Engineer: The binder covers a surface of strands, loops and short helical stretches, where a nonpolar patch is flanked by arginines and lysines. The target is a TIGR03668 family PPOX class F420-dependent oxidoreductase.

Target sequence: MRSDLMEFVIGQRVARMASVDTNGRPHVVPICFVLDGTSVIYSAIDLKPKSVETKNLRRVRNIANNPSVSILLDRYTEDWAQLGFVILHGAAKVLAQGAERNRAEDLLRKKYSQYEKLLQPGAPMIKINVGRITSWGNLTGVSD

Starting minibinder, 77 residues: GESPREQFEELFEKNDVARVLAEQAVEDADSIPELVAFAREFAEREGIPPEVALLMLEDILRDDPERLRRFEREFDQ

Analyst: All structures and binding outcomes here are computed, not measured. The binder's second helix crosses the patch around target Pro30 and Cys32, while its third lies along the loop around target Pro49. Each variant mutates the incumbent, the best binder so far, and only improvements carry forward.

Engineer: Do V20I, E23L and F42V weaken or strengthen the binder's grip?

Analyst: They weaken the predicted grip, leaving no reliable pose. In the incumbent, Val20 nestles against target Val14, Pro30, Ile31 and Cys32, Glu23 meets target Pro30, and Phe42 covers target Leu47 and Leu118. Isoleucine may crowd its site, or valine may fall short of the leucines.

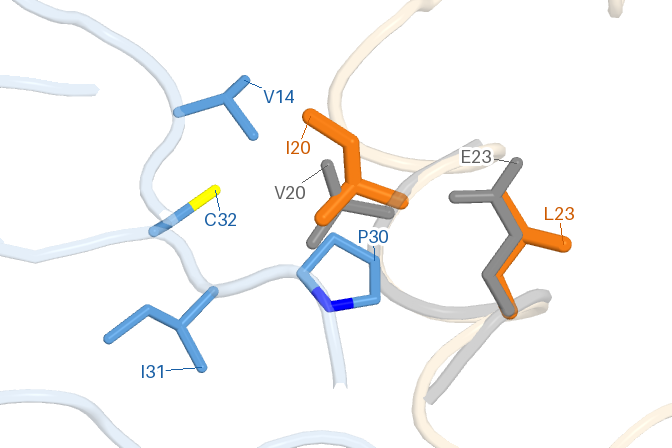
V20I and E23L, with old side chains gray, new ones orange, and target Val14, Pro30, Ile31 and Cys32 blue. Only one of the repeated predictions is pictured each time, with dashes for its possible hydrogen bonds; a bond that most other predictions lack is treated as absent in the text.

Engineer: Do D28E, D30P and R45W make the association less stable?

Analyst: No, predicted stability is about the same. Binder Glu28 keeps the salt bridge to target Arg59, but the proline trades bridges to target Arg58 and Arg61 for contact with Val52, and the tryptophan only grazes the surface. A new bridge from binder Asp16 to target Arg13 may compensate.

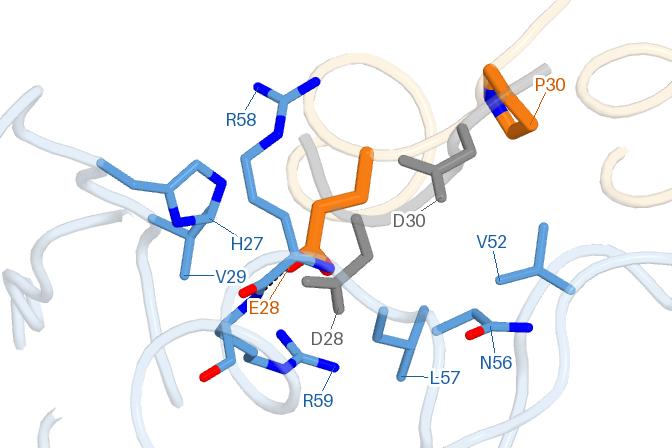
D28E and D30P near target His27, Val52, Arg58 and Arg59.

Engineer: Is binding gained or reduced with E41S and E46N?

Analyst: Reduced, in the prediction, and the binder's placement becomes uncertain. The incumbent's Glu41 and Glu46 rest against target Leu47 and Leu118 respectively, so the shorter replacements may lack the reach.

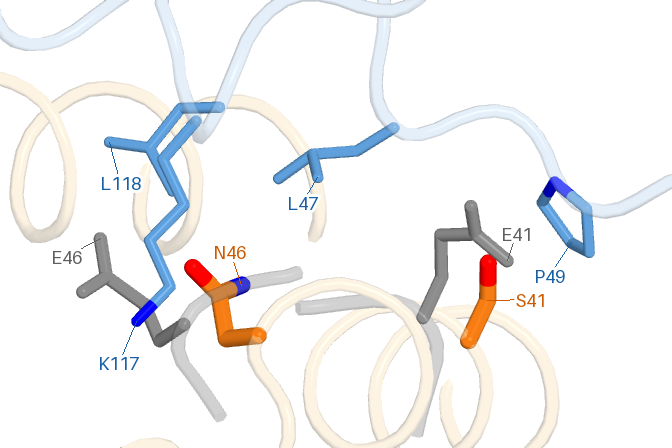
E41S and E46N beside target Leu47, Pro49, Lys117 and Leu118.

Engineer: Do L21Q and E46Q loosen or tighten the grip?

Analyst: They tighten the modelled grip, and both carry forward. Binder Gln21 still lies against target Asp46 and Leu47, but adds hydrogen bonds to Asp46 and the Leu118 backbone. An amide plausibly suits this partly polar site better than leucine. Binder Gln46 stays against target Leu118 and may also contribute.

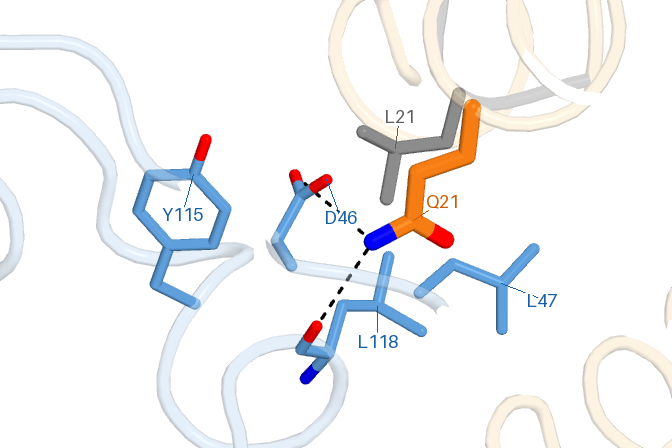
L21Q among target Asp46, Leu47, Tyr115 and Leu118.

Engineer: Do Q24F, D28Y and E41I destabilize the association?

Analyst: Yes, it is predicted to be far less stable, with no dependable pose. Binder Gln24 hydrogen-bonds to the backbone of target Pro30, and binder Asp28 pairs with target Arg59. Phenylalanine cannot make that bond, and tyrosine lacks the charge. Isoleucine may also disturb packing against target Leu47 and Pro49.

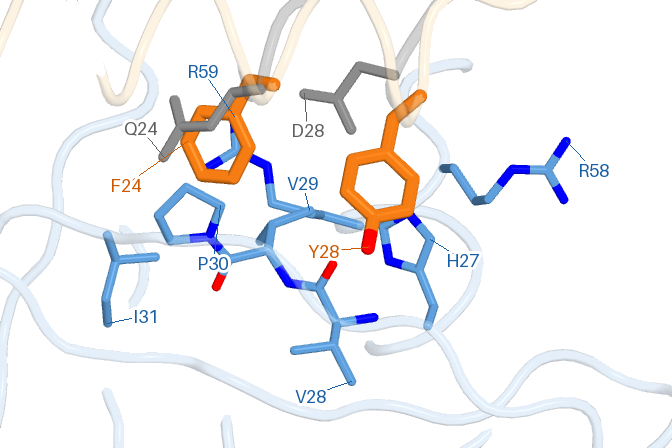
Q24F and D28Y overlaid on the earlier design's pose, near target Pro30, Arg58 and Arg59.

Engineer: Is binding gained or reduced with N15P and V17K?

Analyst: Predicted binding is greatly reduced, and no clear pose emerges. Binder Val17 sits among target Cys32, Tyr112, Gln114, Tyr115 and Leu118, probably a poor home for a long, charged lysine. Binder Asn15 touches target Gln114, and proline there could distort the backbone.

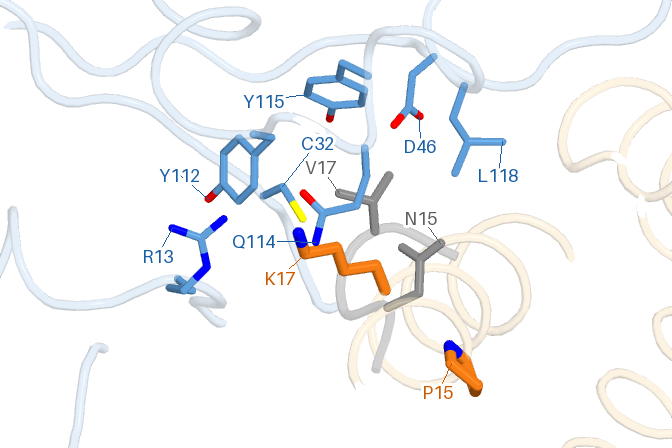
V17K and N15P overlaid on the earlier design's pose, near target Cys32, Tyr112, Gln114 and Tyr115.

Engineer: Do V20L and D28E weaken or strengthen the grip?

Analyst: They are predicted to weaken it, leaving the pose unresolved. D28E preserves the bridge to target Arg59 in an earlier, neutral variant, so suspicion falls on the leucine. The site around target Val14 and Ile31 may have room only for valine.

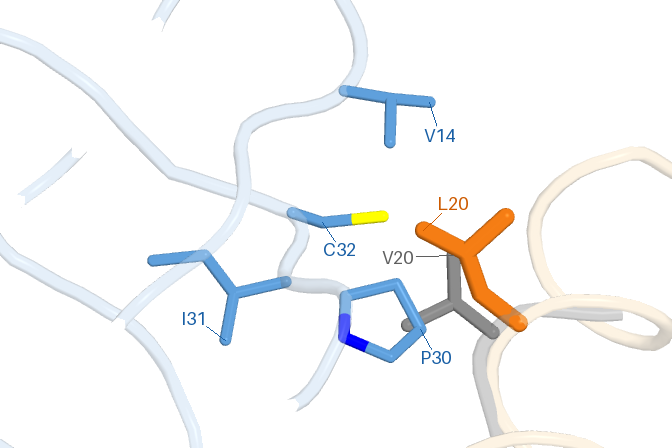
V20L against target Val14, Pro30, Ile31 and Cys32.

Engineer: Do E27Q, R45E and D59A make the association less stable?

Analyst: Yes, computed stability falls, and the placement is unreliable. Binder Glu27 touches target Val29, while binder Asp59 has no lasting contact. Binder Arg45 hydrogen-bonds to target Gln120 and the Asp46 backbone, so removing that donor might matter, though the cause is not isolated.

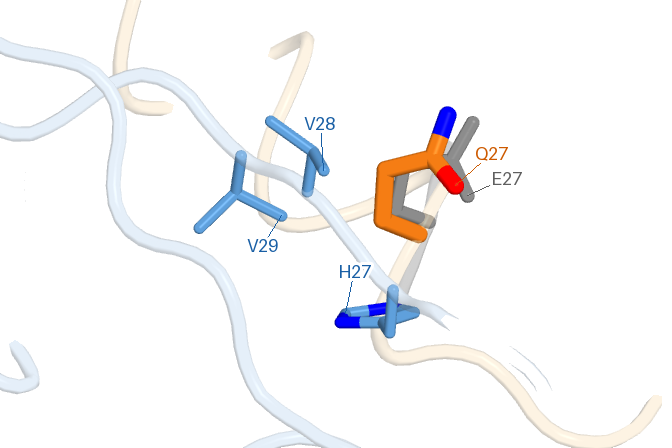
E27Q beside target His27, Val28 and Val29.

Engineer: Is binding gained or reduced with D16E?

Analyst: Gained, by prediction, so D16E joins the incumbent. Binder Glu16 keeps aspartate's salt bridge to target Arg13 and contact with Val14, and adds a hydrogen bond to target Gln114. The extra methylene apparently lets one carboxylate reach both polar partners.

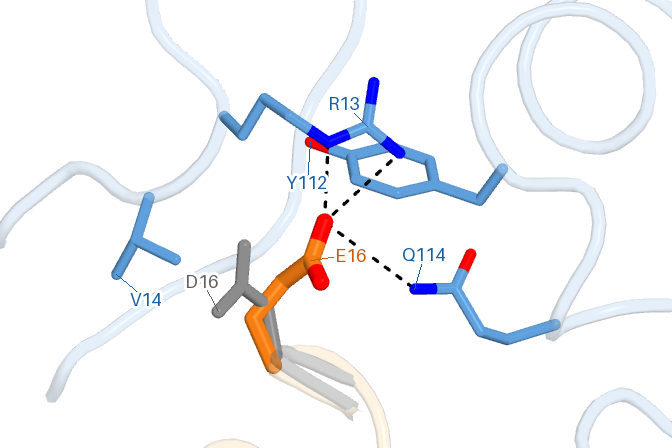
D16E with target Arg13, Val14, Tyr112 and Gln114.

Engineer: Does V26A loosen or tighten the grip?

Analyst: It loosens the predicted grip. Neither side chain makes steady contact with the target. Binder Glu34 loses touch with target Val52, but other contacts form, so the interface offers no clear explanation.

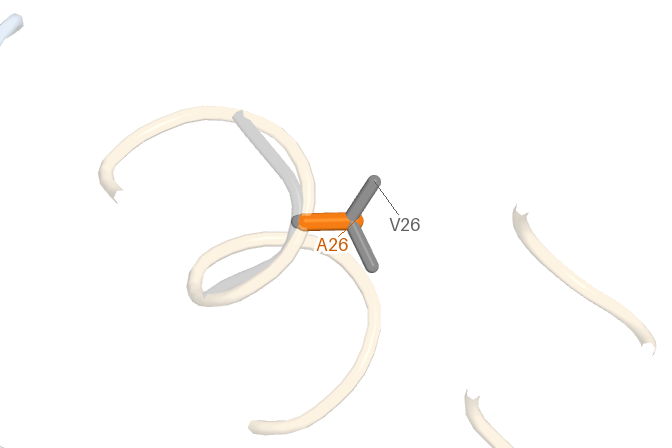
V26A, with no target residue close enough to draw.

Engineer: Do E27M and R45E destabilize the association?

Analyst: Yes, modelled stability drops sharply. Binder Met27 still touches target Val29, but the backbone hydrogen bond to target His27 goes. Binder Glu45 bonds to target Gln120, yet lacks arginine's contact with target Leu47 and bonds to the Asp46 and Leu118 backbones. Binder Phe38 also loses packing, so the damage may be distributed.

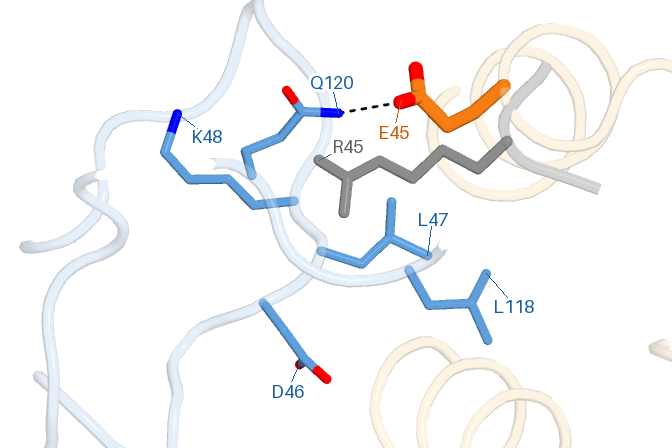
R45E near target Asp46, Leu47, Lys48, Leu118 and Gln120.

Engineer: Is binding gained or reduced with A29H, F38W and D76N?

Analyst: Predicted binding is gained, and all three carry forward. Where alanine only brushes target Arg58, binder His29 lies against target Pro49 and Val52. Binder Trp38 keeps target Leu47 and Pro49 but gives up Val52 and Leu57. Together the rings may cover this loop better. Binder Asn76 makes no steady contact.

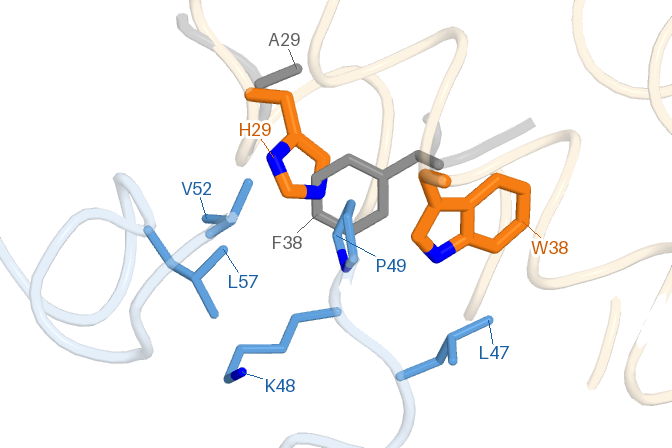
F38W and A29H along target Leu47, Pro49, Val52 and Leu57.

Engineer: Do E16N and A37D weaken or strengthen the grip?

Analyst: They weaken the computed grip. Shorter, neutral Asn16 on the binder loses target Arg13, Val14 and Gln114. That probably outweighs the hydrogen bond binder Asp37 adds to target Ser51.

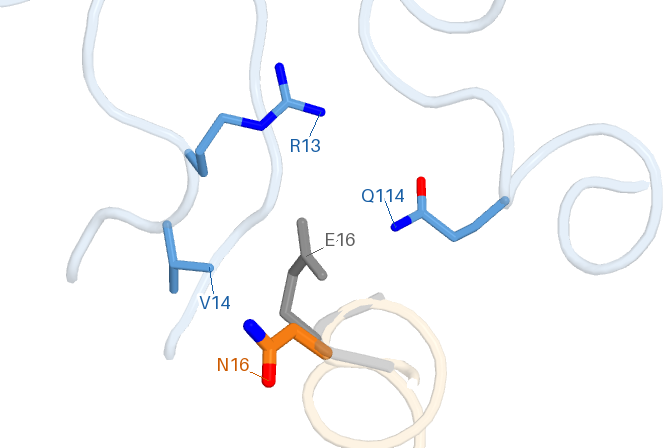
E16N near target Arg13, Val14 and Gln114.

Engineer: Do V17H, Q21N and E23I make the association less stable?

Analyst: Yes, far less stable in the prediction, with no trustworthy pose. Histidine, like lysine, may be too large and polar beside target Tyr112 and Tyr115. Asparagine may be too short for glutamine's bonds to target Asp46 and Leu118. The isoleucine's effect near target Pro30 cannot be separated.

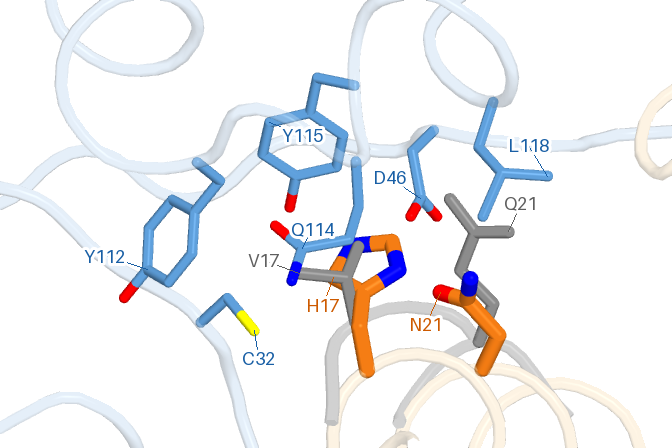
V17H and Q21N among target Cys32, Asp46, Tyr112, Tyr115 and Leu118.

Engineer: Is binding gained or reduced with E23I and R45E?

Analyst: Gained, as modelled, and both enter the incumbent. Binder Ile23 offers target Pro30 a nonpolar partner in place of glutamate. Binder Glu45 gives up target Leu47 and Gln120 for a salt bridge with Lys48, while binder Trp38 replaces Gln21 in bonding to target Asp46. R45E also appears in two losing variants, so its value may depend on neighbours such as the tryptophan, or the isoleucine may supply the gain.

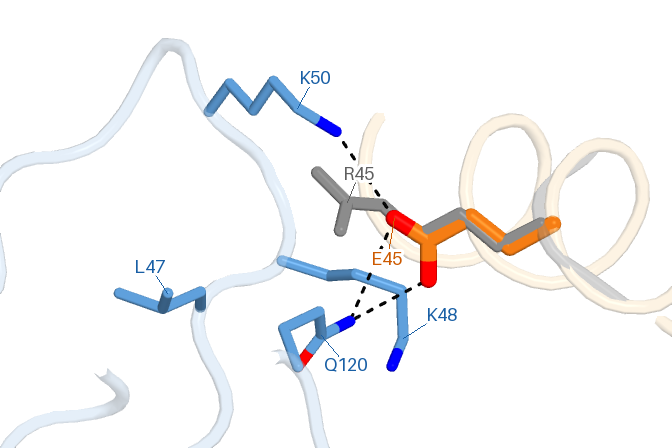
R45E with target Leu47, Lys48, Lys50 and Gln120.

Engineer: Do D30N and F42V loosen or tighten the grip?

Analyst: They are expected to loosen it. Binder Asn30 exchanges salt bridges with target Arg58 and Arg61 for a hydrogen bond to the Asn56 backbone. Binder Val42 keeps target Lys48 but no longer reaches Leu118. Either loss could be responsible.

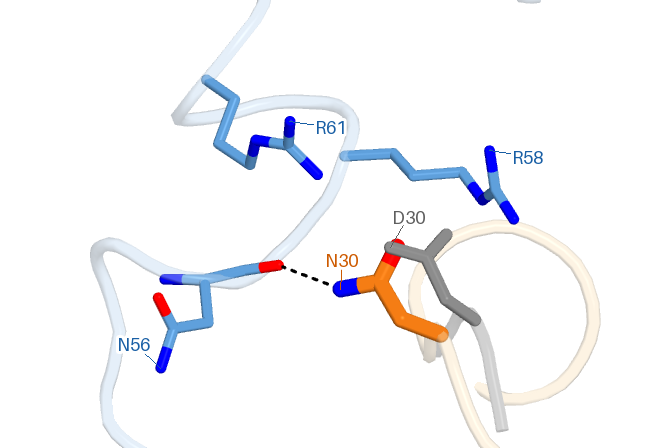
D30N near target Asn56, Arg58 and Arg61.

Engineer: Do V26A and E27M destabilize the association?

Analyst: No, predicted stability is about the same, so neither is kept. Binder Met27 loses a backbone hydrogen bond to target Arg58 but adds packing against target His27, perhaps an even trade. Binder Ala26 stays off the interface, and the contacts do not explain why it is tolerated here.

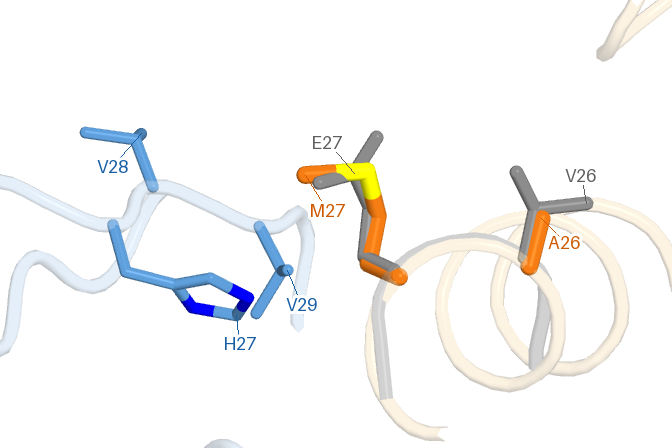
E27M and V26A near target His27, Val28 and Val29.

Engineer: Is binding gained or reduced with E27M and R62K?

Analyst: Neither; predicted binding is essentially unchanged. The methionine makes the same trade, and binder residue 62 has no lasting target contact as arginine or lysine.

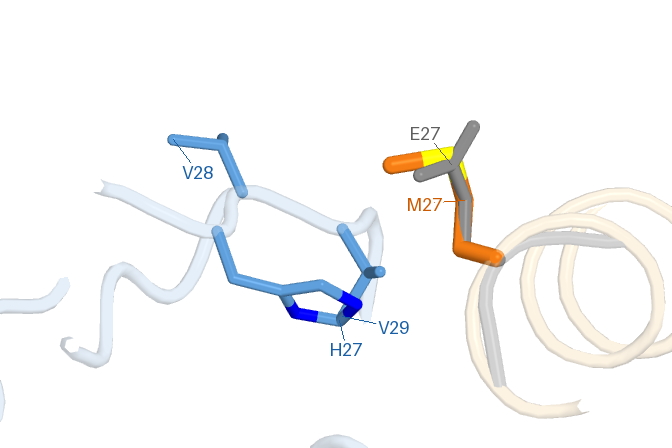
E27M beside target His27, Val28 and Val29.

Engineer: Does E34D weaken or strengthen the grip?

Analyst: Neither, the modelled grip is much the same. Both acids touch target Val52, suggesting that the extra length matters little here.

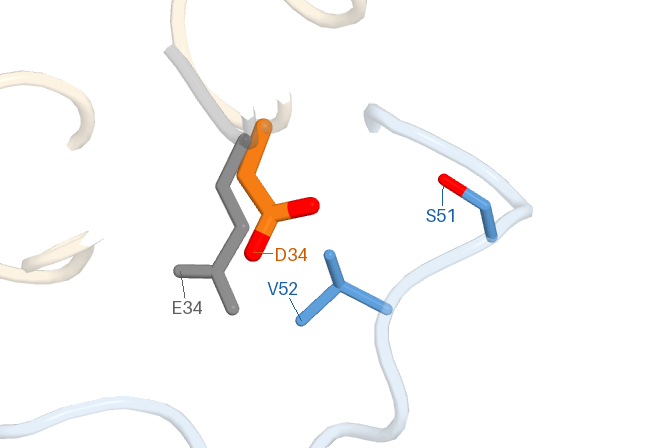
E34D beside target Ser51 and Val52.

Engineer: Which design is best overall?

Analyst: The one carrying D16E, L21Q, E23I, A29H, F38W, R45E, E46Q and D76N. It is predicted to bind far better than the start, with a confidently modelled interface.

Final sequence: GESPREQFEELFEKNEVARVQAIQAVEDHDSIPELVAWAREFAEEQGIPPEVALLMLEDILRDDPERLRRFEREFNQ

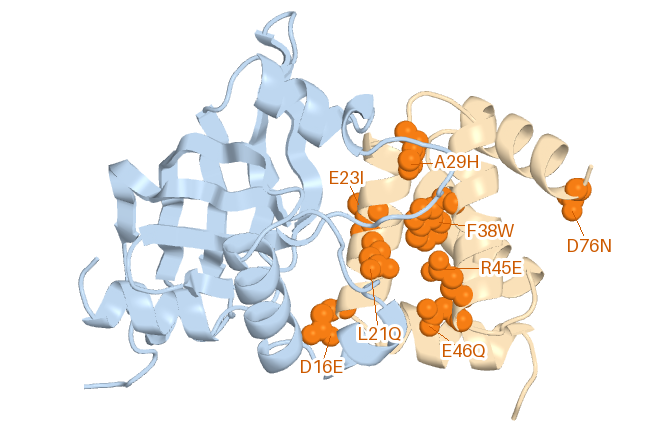
The final complex, with the target pale blue, the binder pale orange and side chains that differ from the start as orange spheres.

Engineer: What does this target want from a binder?

Analyst: The predictions favor small nonpolar side chains at the centre, with binder Val17 and Val20 around target Cys32. They favor acids at the edges: binder Glu16 for target Arg13, binder Asp28 and Asp30 for target Arg58, Arg59 and Arg61, and, in the final setting, binder Glu45 for target Lys48. Binder Gln21 and Gln24 supply amides that bond to the target's backbone. Binder Ile23 covers target Pro30, and the binder's His29, Trp38 and Phe42 rings cover the target's Pro49 loop and Leu118.

They disfavor larger or polar replacements for the central valines, neutral residues at binder positions 16, 28 and 30, and shortening binder Glu41 or Phe42. Those warnings come from combined mutations, so each remains an inference.